# Fitting an antibody Fv to an S26 family signal peptidase

The starting design is an antibody Fv, with heavy (HC) and light (LC) chains, set against an S26 family signal peptidase from Actinomycetes.

Target: MIRLLGDLLRRRLLLVTVEGTSMTPTYSPGDRLLVRRVAFETLRRGDAVVLRSPGPEFPGEPRYLVKRAAALPGDPVPAGVPAPDPVVPDGRLAVLGDNTGGSADSRHMGLLSSAAVVGVVLRRMT

Starting design: VH: EVKLHQSGAELVNPGASVKISCKAPGYSFTDDLIEWVKQRPGHGLEWIGEIIAEFDIINYNEKFKDKATFTADTSSNTAYMQLSSLTSDDSAVYYCAKERFDYWGQGTTVTVSS VL: DIELTQSPSSMYASLGERVTITCKASQDIFRSLNWFQQKPGKSPKTLIYHADNLDDGVPSRFSGSGSGQDYSLIISSLEFEDMGIYYCLQTFSVPLTFGGGTKLELK

Modelled complex:
């Protein structure tokens, strides 16, 4: 879980604050991340991606998740991820949290739609 | 495929300023995060900082915050770096690159006369 | 600032030899490490991103490995065109920092 901290550079960049632990030890609660909004086709395996969380949120504060893009179309489906085929199909991805014991991700939800992808984490800010 | 094009070599006097341009023909380049890198002979590569051209500022390396100024012109799809108060230590090749360093400019050699 | 220490600073190797170049970070960078090749008079070219992913068009004899603070670039069988300078870069946290480079020369 992450919080969108501000409106700076709203069309292309996001500055987000980490609130959950699913990406520990890589990202800890309170870390600020620079995120680039991207088309799904530009993702690389291993990107930390920001995903739209399902469900309605308070006005002006949509919920987002950060996870690792573990498998993209054409990649093998990772161990422990339920899927009908051993290879990720077009329009889908597998995401895993870096906190292996403390993440609800594709091991629980299966492959996610490419439509859930908002952006990629570029780097942690100081 | 995608090539970044930088302005030509500069020979300048100490204390002067120089402005280096960077653009990518054929698409909206100034919406990207643009990285700037310095390479002196024998000193390897140094990150100067980065800008989203449309919004002006993201990050300067603290070492360069009083040396480099990033700007952009969205109408010409061009990013710029100005180096001020030039000294011999500023003689280097300067590169622009895209946010993931997939694509680099050809480099701009700046020579500060002694 | 996160320092990257490359080793060796230069080396000689023979055609067909396995070459290993290392990059040690001053702290965990969580595999946010890229490798670049720079040939004389040219801009750097990406080889590896996120520690072990081969960039498009890079020969399969190149590979990367590592985690935490310790990373390696490996050339499984050296080719003549592999001569040049190799750099690592961490992209985990600002300021971004490069290793000092490794010059690879033919023996």
């Amino acid at each position: 879980m992450i919080r969108l901290l501000g409106d700076l550079l709203r069309r292309r960049l996001l500055l987000v604050t980490v609130e959950g632990t699913s990406m520990t030890p890589t990202y800890s609660p309170g870390d600020r991340l620079l995120v680039r909004r991207v088309a799904f086709e530009t993702l690389r395996r291993g990107d930390a991606v920001v995903l739209r969380s399902p469900g309605p949120e308070f006005p002006g504060e949509p919920r987002y998740l950060v996870k690792r893009a573990a498998a993209l179309p054409g990649d093998p489906v990772p161990a422990g991820v339920p899927a009908p085929d051993p290879v990720v199909p077009d329009g889908r991805l597998a995401v895993l949290g870096d906190n292996t014991g403390g993440s609800a991700d594709s091991r629980h939800m299966g492959l996610l739609s490419s439509a859930a992808v908002v952006g990629v984490v570029l780097r942690r800010m100081t | 495929e995608v090539k970044l094009h930088q302005s030509g070599a500069e020979l300048v006097n100490p204390g002067a300023s120089v402005k280096i341009s960077c653009k990518a023909p054929g698409y909206s380049f100034t919406d990207d995060l643009i990285e700037w890198v310095k390479q002196r002979p024998g000193h390897g590569l140094e990150w100067i900082g980065e800008i989203i051209a449309e919004f002006d500022i993201i990050n300067y390396n603290e070492k360069f915050k009083d040396k480099a100024t990033f700007t952009a012109d969205t109408s010409s799809n061009t990013a710029y770096m100005q180096l001020s108060s030039l000294t011999s230590d500023d003689s280097a090749v300067y590169y622009c690159a895209k946010e993931r360093f997939d694509y680099w400019g050809q480099g701009t050699t700046v020579t500060v006369s002694s | 600032d996160i320092e990257l220490t490359q080793s060796p600073s230069s080396m000689y190797a023979s055609l067909g030899e396995r070459v290993t170049i290392t990059c040690k970070a001053s702290q965990d960078i969580f595999r946010s490490l890229n490798w670049f090749q720079q040939k004389p008079g040219k801009s750097p070219k990406t080889l590896i991103y996120h520690a072990d992913n081969l960039d498009d068009g890079v020969p399969s004899r190149f590979s990367g490995s590592g985690s935490g603070q310790d990373y390696s670039l490996i050339i499984s069988s050296l080719e003549f065109e592999d001569m040049g300078i190799y750099y690592c870069l961490q992209t985990f946290s600002v300021p971004l920092t490069f290793g000092g480079g490794t010059k690879l020369e033919l023996k």

Numbering runs sequentially along each chain, and residues without an HC or LC label are the target's. Every structure and binding outcome here is computed, not measured.

The heavy chain meets target arginines with acids: HC D31 pairs with R12, HC D32 and HC E99 with R36, and HC E35 and HC E50 with R123. HC R100 pairs with D47. LC Y49 rests against R44, while LC F30 and LC F92 cover the P25–Y27 loop. Each mutant is compared with the baseline, the best design so far.

## 1. HC position 54

Q: Is HC E54K predicted to improve on the baseline?

A: No, it is a step backward. The glutamate only grazes target R12, and the lysine finds no steady partner. LC F92 also loses its packing on T26. Added positive charge is plausibly unwelcome beside this arginine-rich stretch.

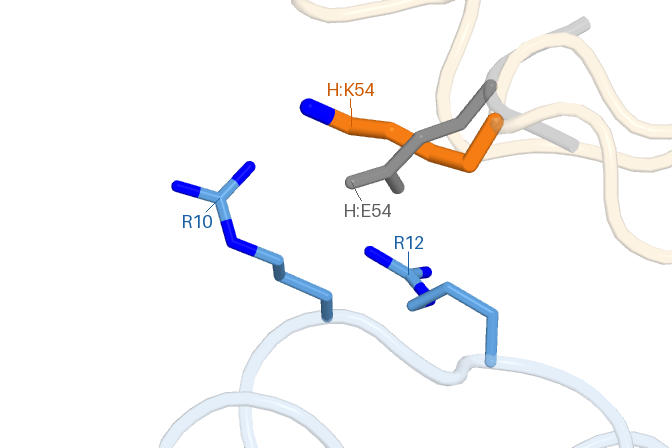
HC E54K near target R10 and R12, with the old side chain gray, the new one orange and target residues blue. These views use one predicted model apiece and draw its polar contacts as dashes; the description keeps to bonds found in a majority of the models.

## 2. HC 31 and 99, LC 49 and 96

Q: With HC D31P, HC E99F, LC Y49D and LC L96Y, does predicted affinity rise or fall?

A: It falls sharply. The original residues touch target R12, R36, R44, L122 and R123. The mutant cannot be placed on the target with confidence, so no new contacts can be read and no single edit blamed.

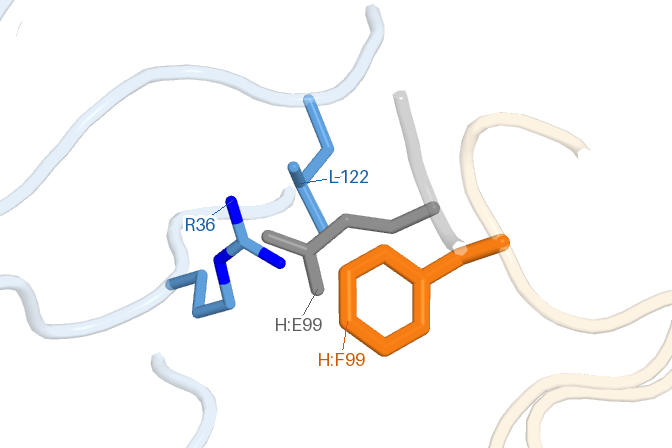
HC E99F with target R36 and L122.

## 3. HC 55, 58 and 99, LC 30

Q: Do HC F55R, HC I58V, HC E99V and LC F30G raise predicted binding?

A: They don't; it is about flat. HC V99 gives up the R36 salt bridge but keeps L122, and LC G30 loses the packing on P25 and T26. HC R55 newly packs on R11 despite their like charges, HC L33 gains L13, and HC 58 stays out of contact. Gains and losses may cancel.

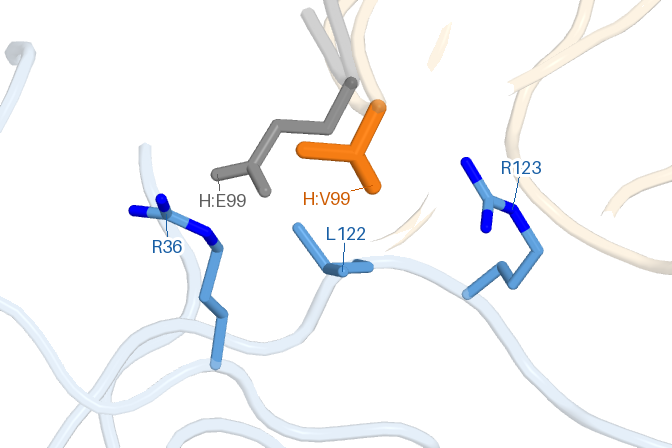
HC E99V with target R36, L122 and R123.

## 4. HC 50, LC 30, 53 and 92

Q: Up, down or flat: where do HC E50W, LC F30H, LC N53Q and LC F92Q send predicted binding?

A: Down. LC H30 and LC Q53 keep their partners, but HC W50 trades the R123 salt bridge for packing on M125. LC Q92 bonds to the T26 backbone yet no longer packs on T26, Y27 or R124. Both it and LC V94 lose their backbone hydrogen bonds with R124, a likely cost.

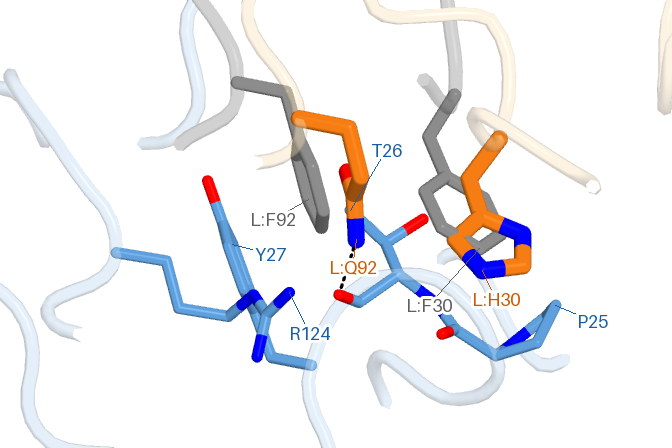
LC F92Q and LC F30H with target P25, T26, Y27 and R124.

## 5. HC 55, LC 49 and 92

Q: With HC F55L, LC Y49A and LC F92T, is predicted binding increased, decreased or unchanged?

A: Decreased. HC L55 gains R11 and L13, but LC A49 hardly reaches R44, and LC T92 only brushes R124. Aromatic rings offer broad faces to arginine side chains, and these small replacements probably cannot cover the same surface.

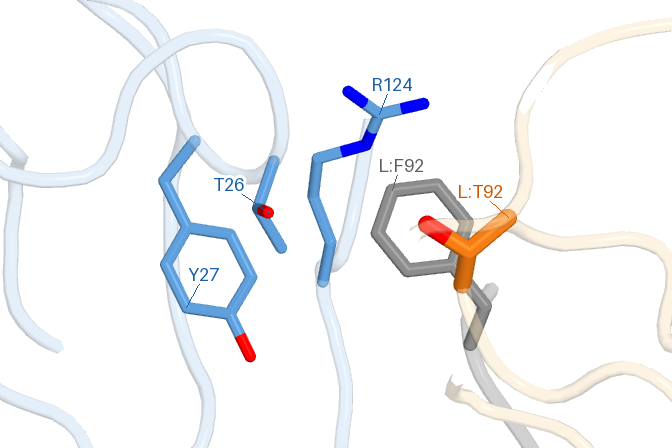
LC F92T with target T26, Y27 and R124.

## 6. LC position 30

Q: Is LC F30V expected to beat the baseline?

A: No, it does worse. Phenylalanine packs on P25 and T26, whereas valine reaches only T26. Elsewhere, HC R100 stops packing on R44 and HC E54 gains a salt bridge with R11. The ring seems useful, although mutant 3 breaks even without it, perhaps through its other edits.

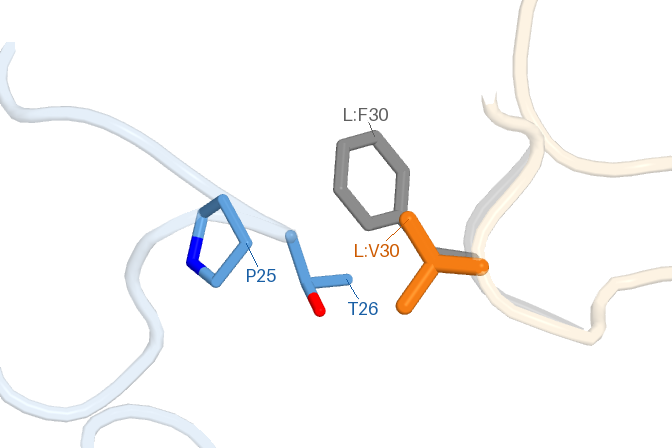
LC F30V with target P25 and T26.

## 7. HC position 99

Q: Does HC E99Y gain or lose predicted affinity?

A: It gains, and becomes the baseline. Tyrosine surrenders the R36 salt bridge but still packs on R36 and L122. HC S28 and HC D32 gain contacts with R12, and HC L33 with L13. A ring may suit this partly hydrophobic site better than a charge does.

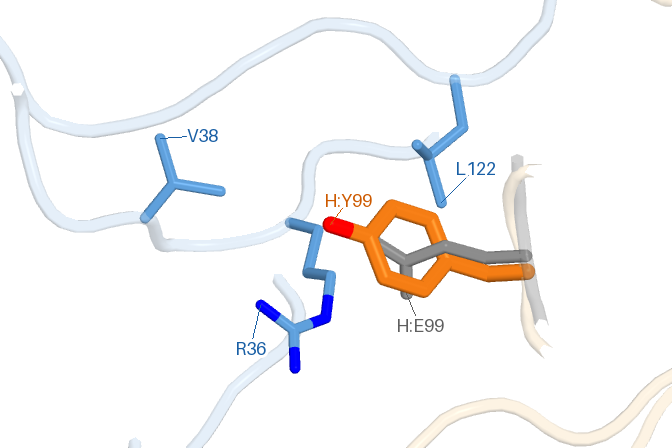
HC E99Y with target R36, V38 and L122.

## 8. HC 55, LC 49, 91 and 96

Q: Do HC F55Y, LC Y49L, LC T91K and LC L96F raise predicted binding?

A: No, they lower it greatly, and the binder shifts. HC Y55 moves from L9 and R11 to R10 and L13. LC L49 loses its packing on R44, LC F96 leaves R123, and LC K91 merely skims L122. The new HC contacts with R12 disappear too, so the damage looks widely spread.

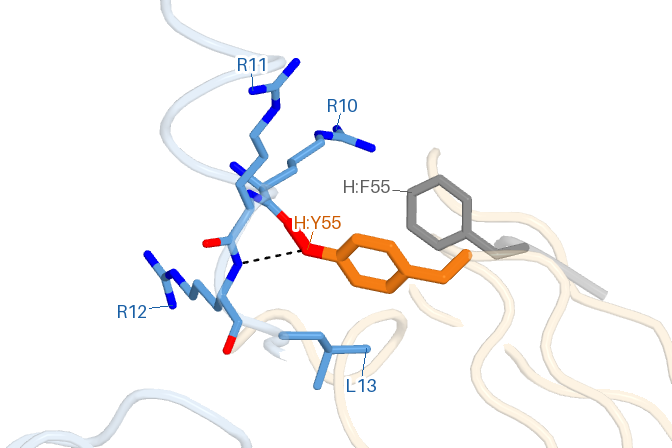
HC F55Y with target R10, R11, R12 and L13, the old binder laid onto the new pose.

## 9. HC 33 and 99, LC 30

Q: Do HC L33Y, HC Y99F and LC F30Y move predicted binding up, down or not at all?

A: Far down. HC Y33 leaves L13 for L34 and L122, while HC F99 keeps R36 but loses L122. LC Y30 retains P25 and T26. The larger residue at HC 33 may compete with HC 99 for space, though the edits are not tested separately.

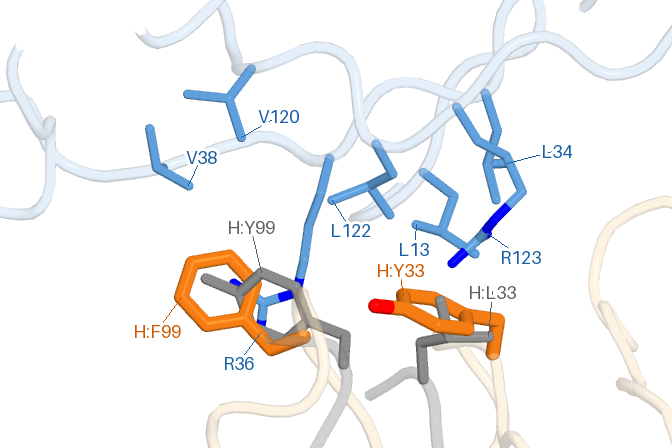
HC L33Y and HC Y99F with target L13, L34, R36, V38, V120, L122 and R123.

## 10. HC 33 and 99, LC 50

Q: How would you classify the predicted effect of HC L33W, HC Y99W and LC H50W?

A: A large decrease. Both HC tryptophans settle on L122, abandoning L13 and R36 respectively, which again suggests crowding. LC W50 also loses the histidine's packing on G46 and D47 and its hydrogen bond to D47.

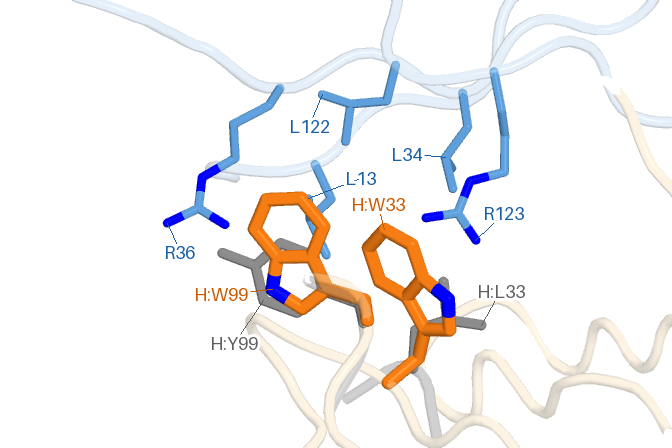
HC Y99W and HC L33W with target L13, L34, R36, L122 and R123, the old binder laid onto the new pose.

## 11. HC 27, LC 30 and 96

Q: Are HC Y27S, LC F30L and LC L96I a predicted improvement?

A: No, a long step backward, with a shifted pose. LC L30 keeps P25 and T26 and adds D98, but LC I96 scarcely meets R123. HC S27 loses the tyrosine's hydrogen bond to R12, and HC S28 and HC D32 release R12 as well, which may unseat that end of the interface.

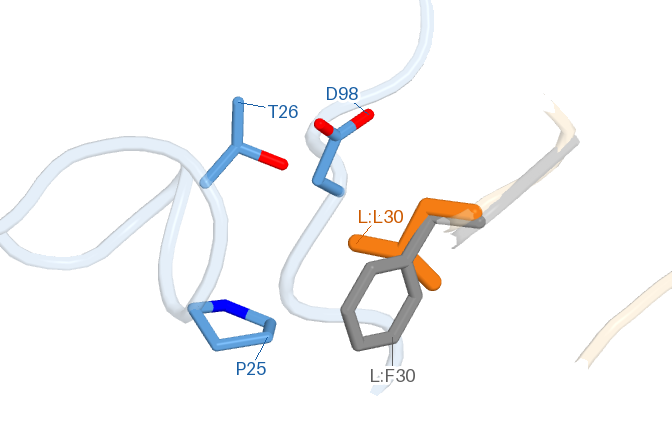
LC F30L with target P25, T26 and D98, the old binder laid onto the new pose.

## 12. HC 31 and 52, LC 92

Q: With HC D31G, HC I52G and LC F92Y, is affinity predicted to be gained or lost?

A: Gained, and all three edits join the baseline. LC Y92 keeps the phenylalanine's contacts and adds a hydrogen bond to the T26 backbone. The glycines give up salt bridges with R11 and R12 and packing on L13, but HC I57 takes over L13. The extra bond may help, though its share is unknown.

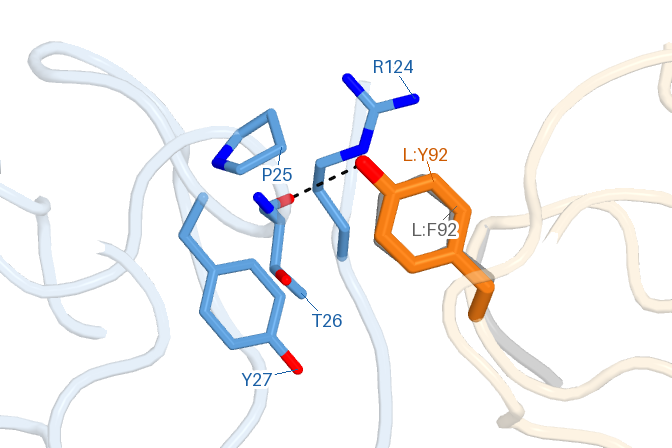
LC F92Y with target P25, T26, Y27 and R124.

## 13. HC 28, 35, 53 and 99

Q: Do HC S28T, HC E35I, HC A53G and HC Y99W raise predicted binding?

A: They do, and this mutant becomes the baseline. HC W99 spreads across R36, V38, V120 and L122. HC I35 drops a salt bridge with R123, HC T28 keeps its backbone bond to R12, and HC G53 touches nothing steadily. Wider hydrophobic packing is a plausible contributor. Unlike in mutant 10, HC 33 is still leucine, which may leave the tryptophan room.

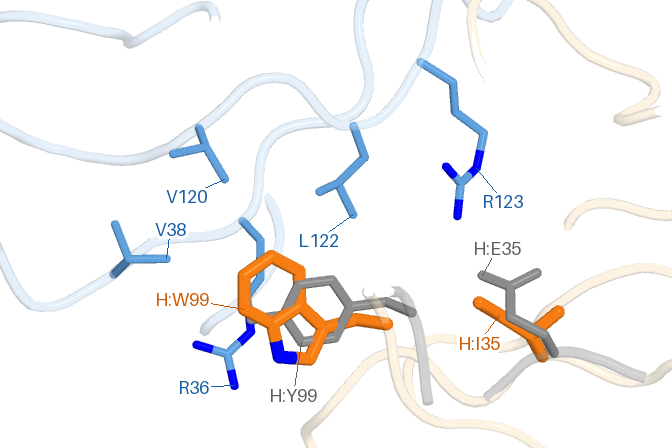
HC Y99W and HC E35I with target R36, V38, V120, L122 and R123.

## 14. LC position 96

Q: Up, down or flat: what is predicted for LC L96I?

A: Flat, so leucine stays. Both isomers pack on R123, and HC W99 picks up T42 with no clear benefit. This edit alone is therefore unlikely to explain mutant 11.

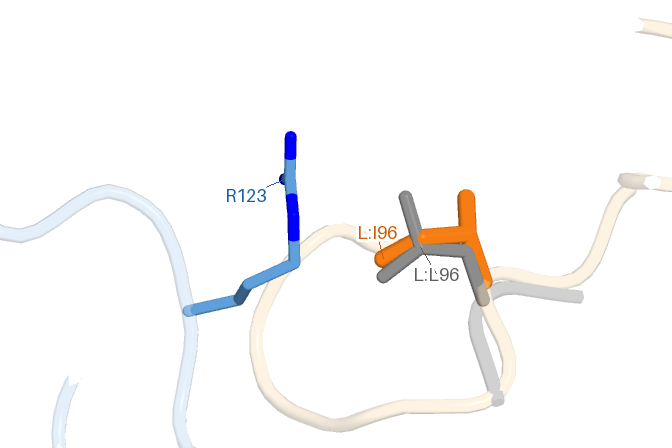
LC L96I with target R123.

## 15. HC 31 and 57, LC 49 and 55

Q: Do HC G31Y, HC I57F, LC Y49R and LC D55S increase or decrease predicted binding?

A: They decrease it. HC Y31 adds no firm contact, and HC F57 keeps L34 but loses L13. LC R49 puts positive charge beside R44 just as LC S55 removes a salt bridge to it. LC D56 pairs with R44 instead, apparently without making up the loss.

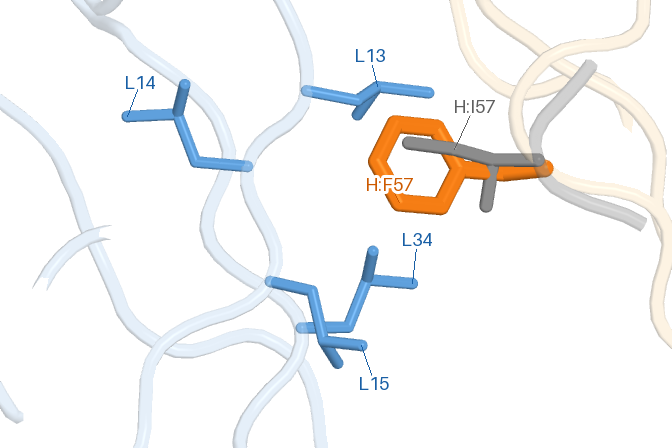
HC I57F with target L13, L14, L15 and L34.

## What this target wants

The best design is mutant 13, with a confidently modelled interface and far better predicted binding than the start. It carries HC S28T, D31G, E35I, I52G, A53G and E99W, plus LC F92Y.

Final design: VH: EVKLHQSGAELVNPGASVKISCKAPGYTFTGDLIIWVKQRPGHGLEWIGEIGGEFDIINYNEKFKDKATFTADTSSNTAYMQLSSLTSDDSAVYYCAKWRFDYWGQGTTVTVSS VL: DIELTQSPSSMYASLGERVTITCKASQDIFRSLNWFQQKPGKSPKTLIYHADNLDDGVPSRFSGSGSGQDYSLIISSLEFEDMGIYYCLQTYSVPLTFGGGTKLELK

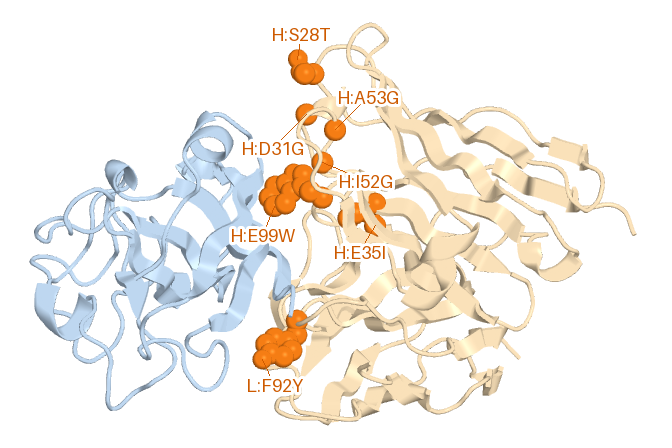
The final complex, with the target pale blue, the binder pale orange and side chains that differ from the start as orange spheres.

The predictions favor tyrosine or tryptophan at HC 99, against target R36 and L122, with aliphatic HC L33 and HC I57 covering L13 and L34. On the light chain they favor rings: LC Y92 on T26, Y27 and R124, LC F30 on P25 and T26, and LC Y49 on R44. LC 96 takes leucine or isoleucine against R123, and LC 92 and LC 94 hydrogen-bond to R124 backbone to backbone.

The favored design keeps selected salt bridges: HC D32 with R12 and R36, HC E50 with R123, HC R100 with D47 and LC D55 with R44. The acids at HC 31, 35 and 99 appear dispensable.

The predictions argue against lysine at HC 54 and valine at LC 30. Less certainly, since these edits come in groups, they disfavor bulky rings at HC 33 or LC 96, losing the ring at LC 49 or LC 92, and adding positive charge beside R44.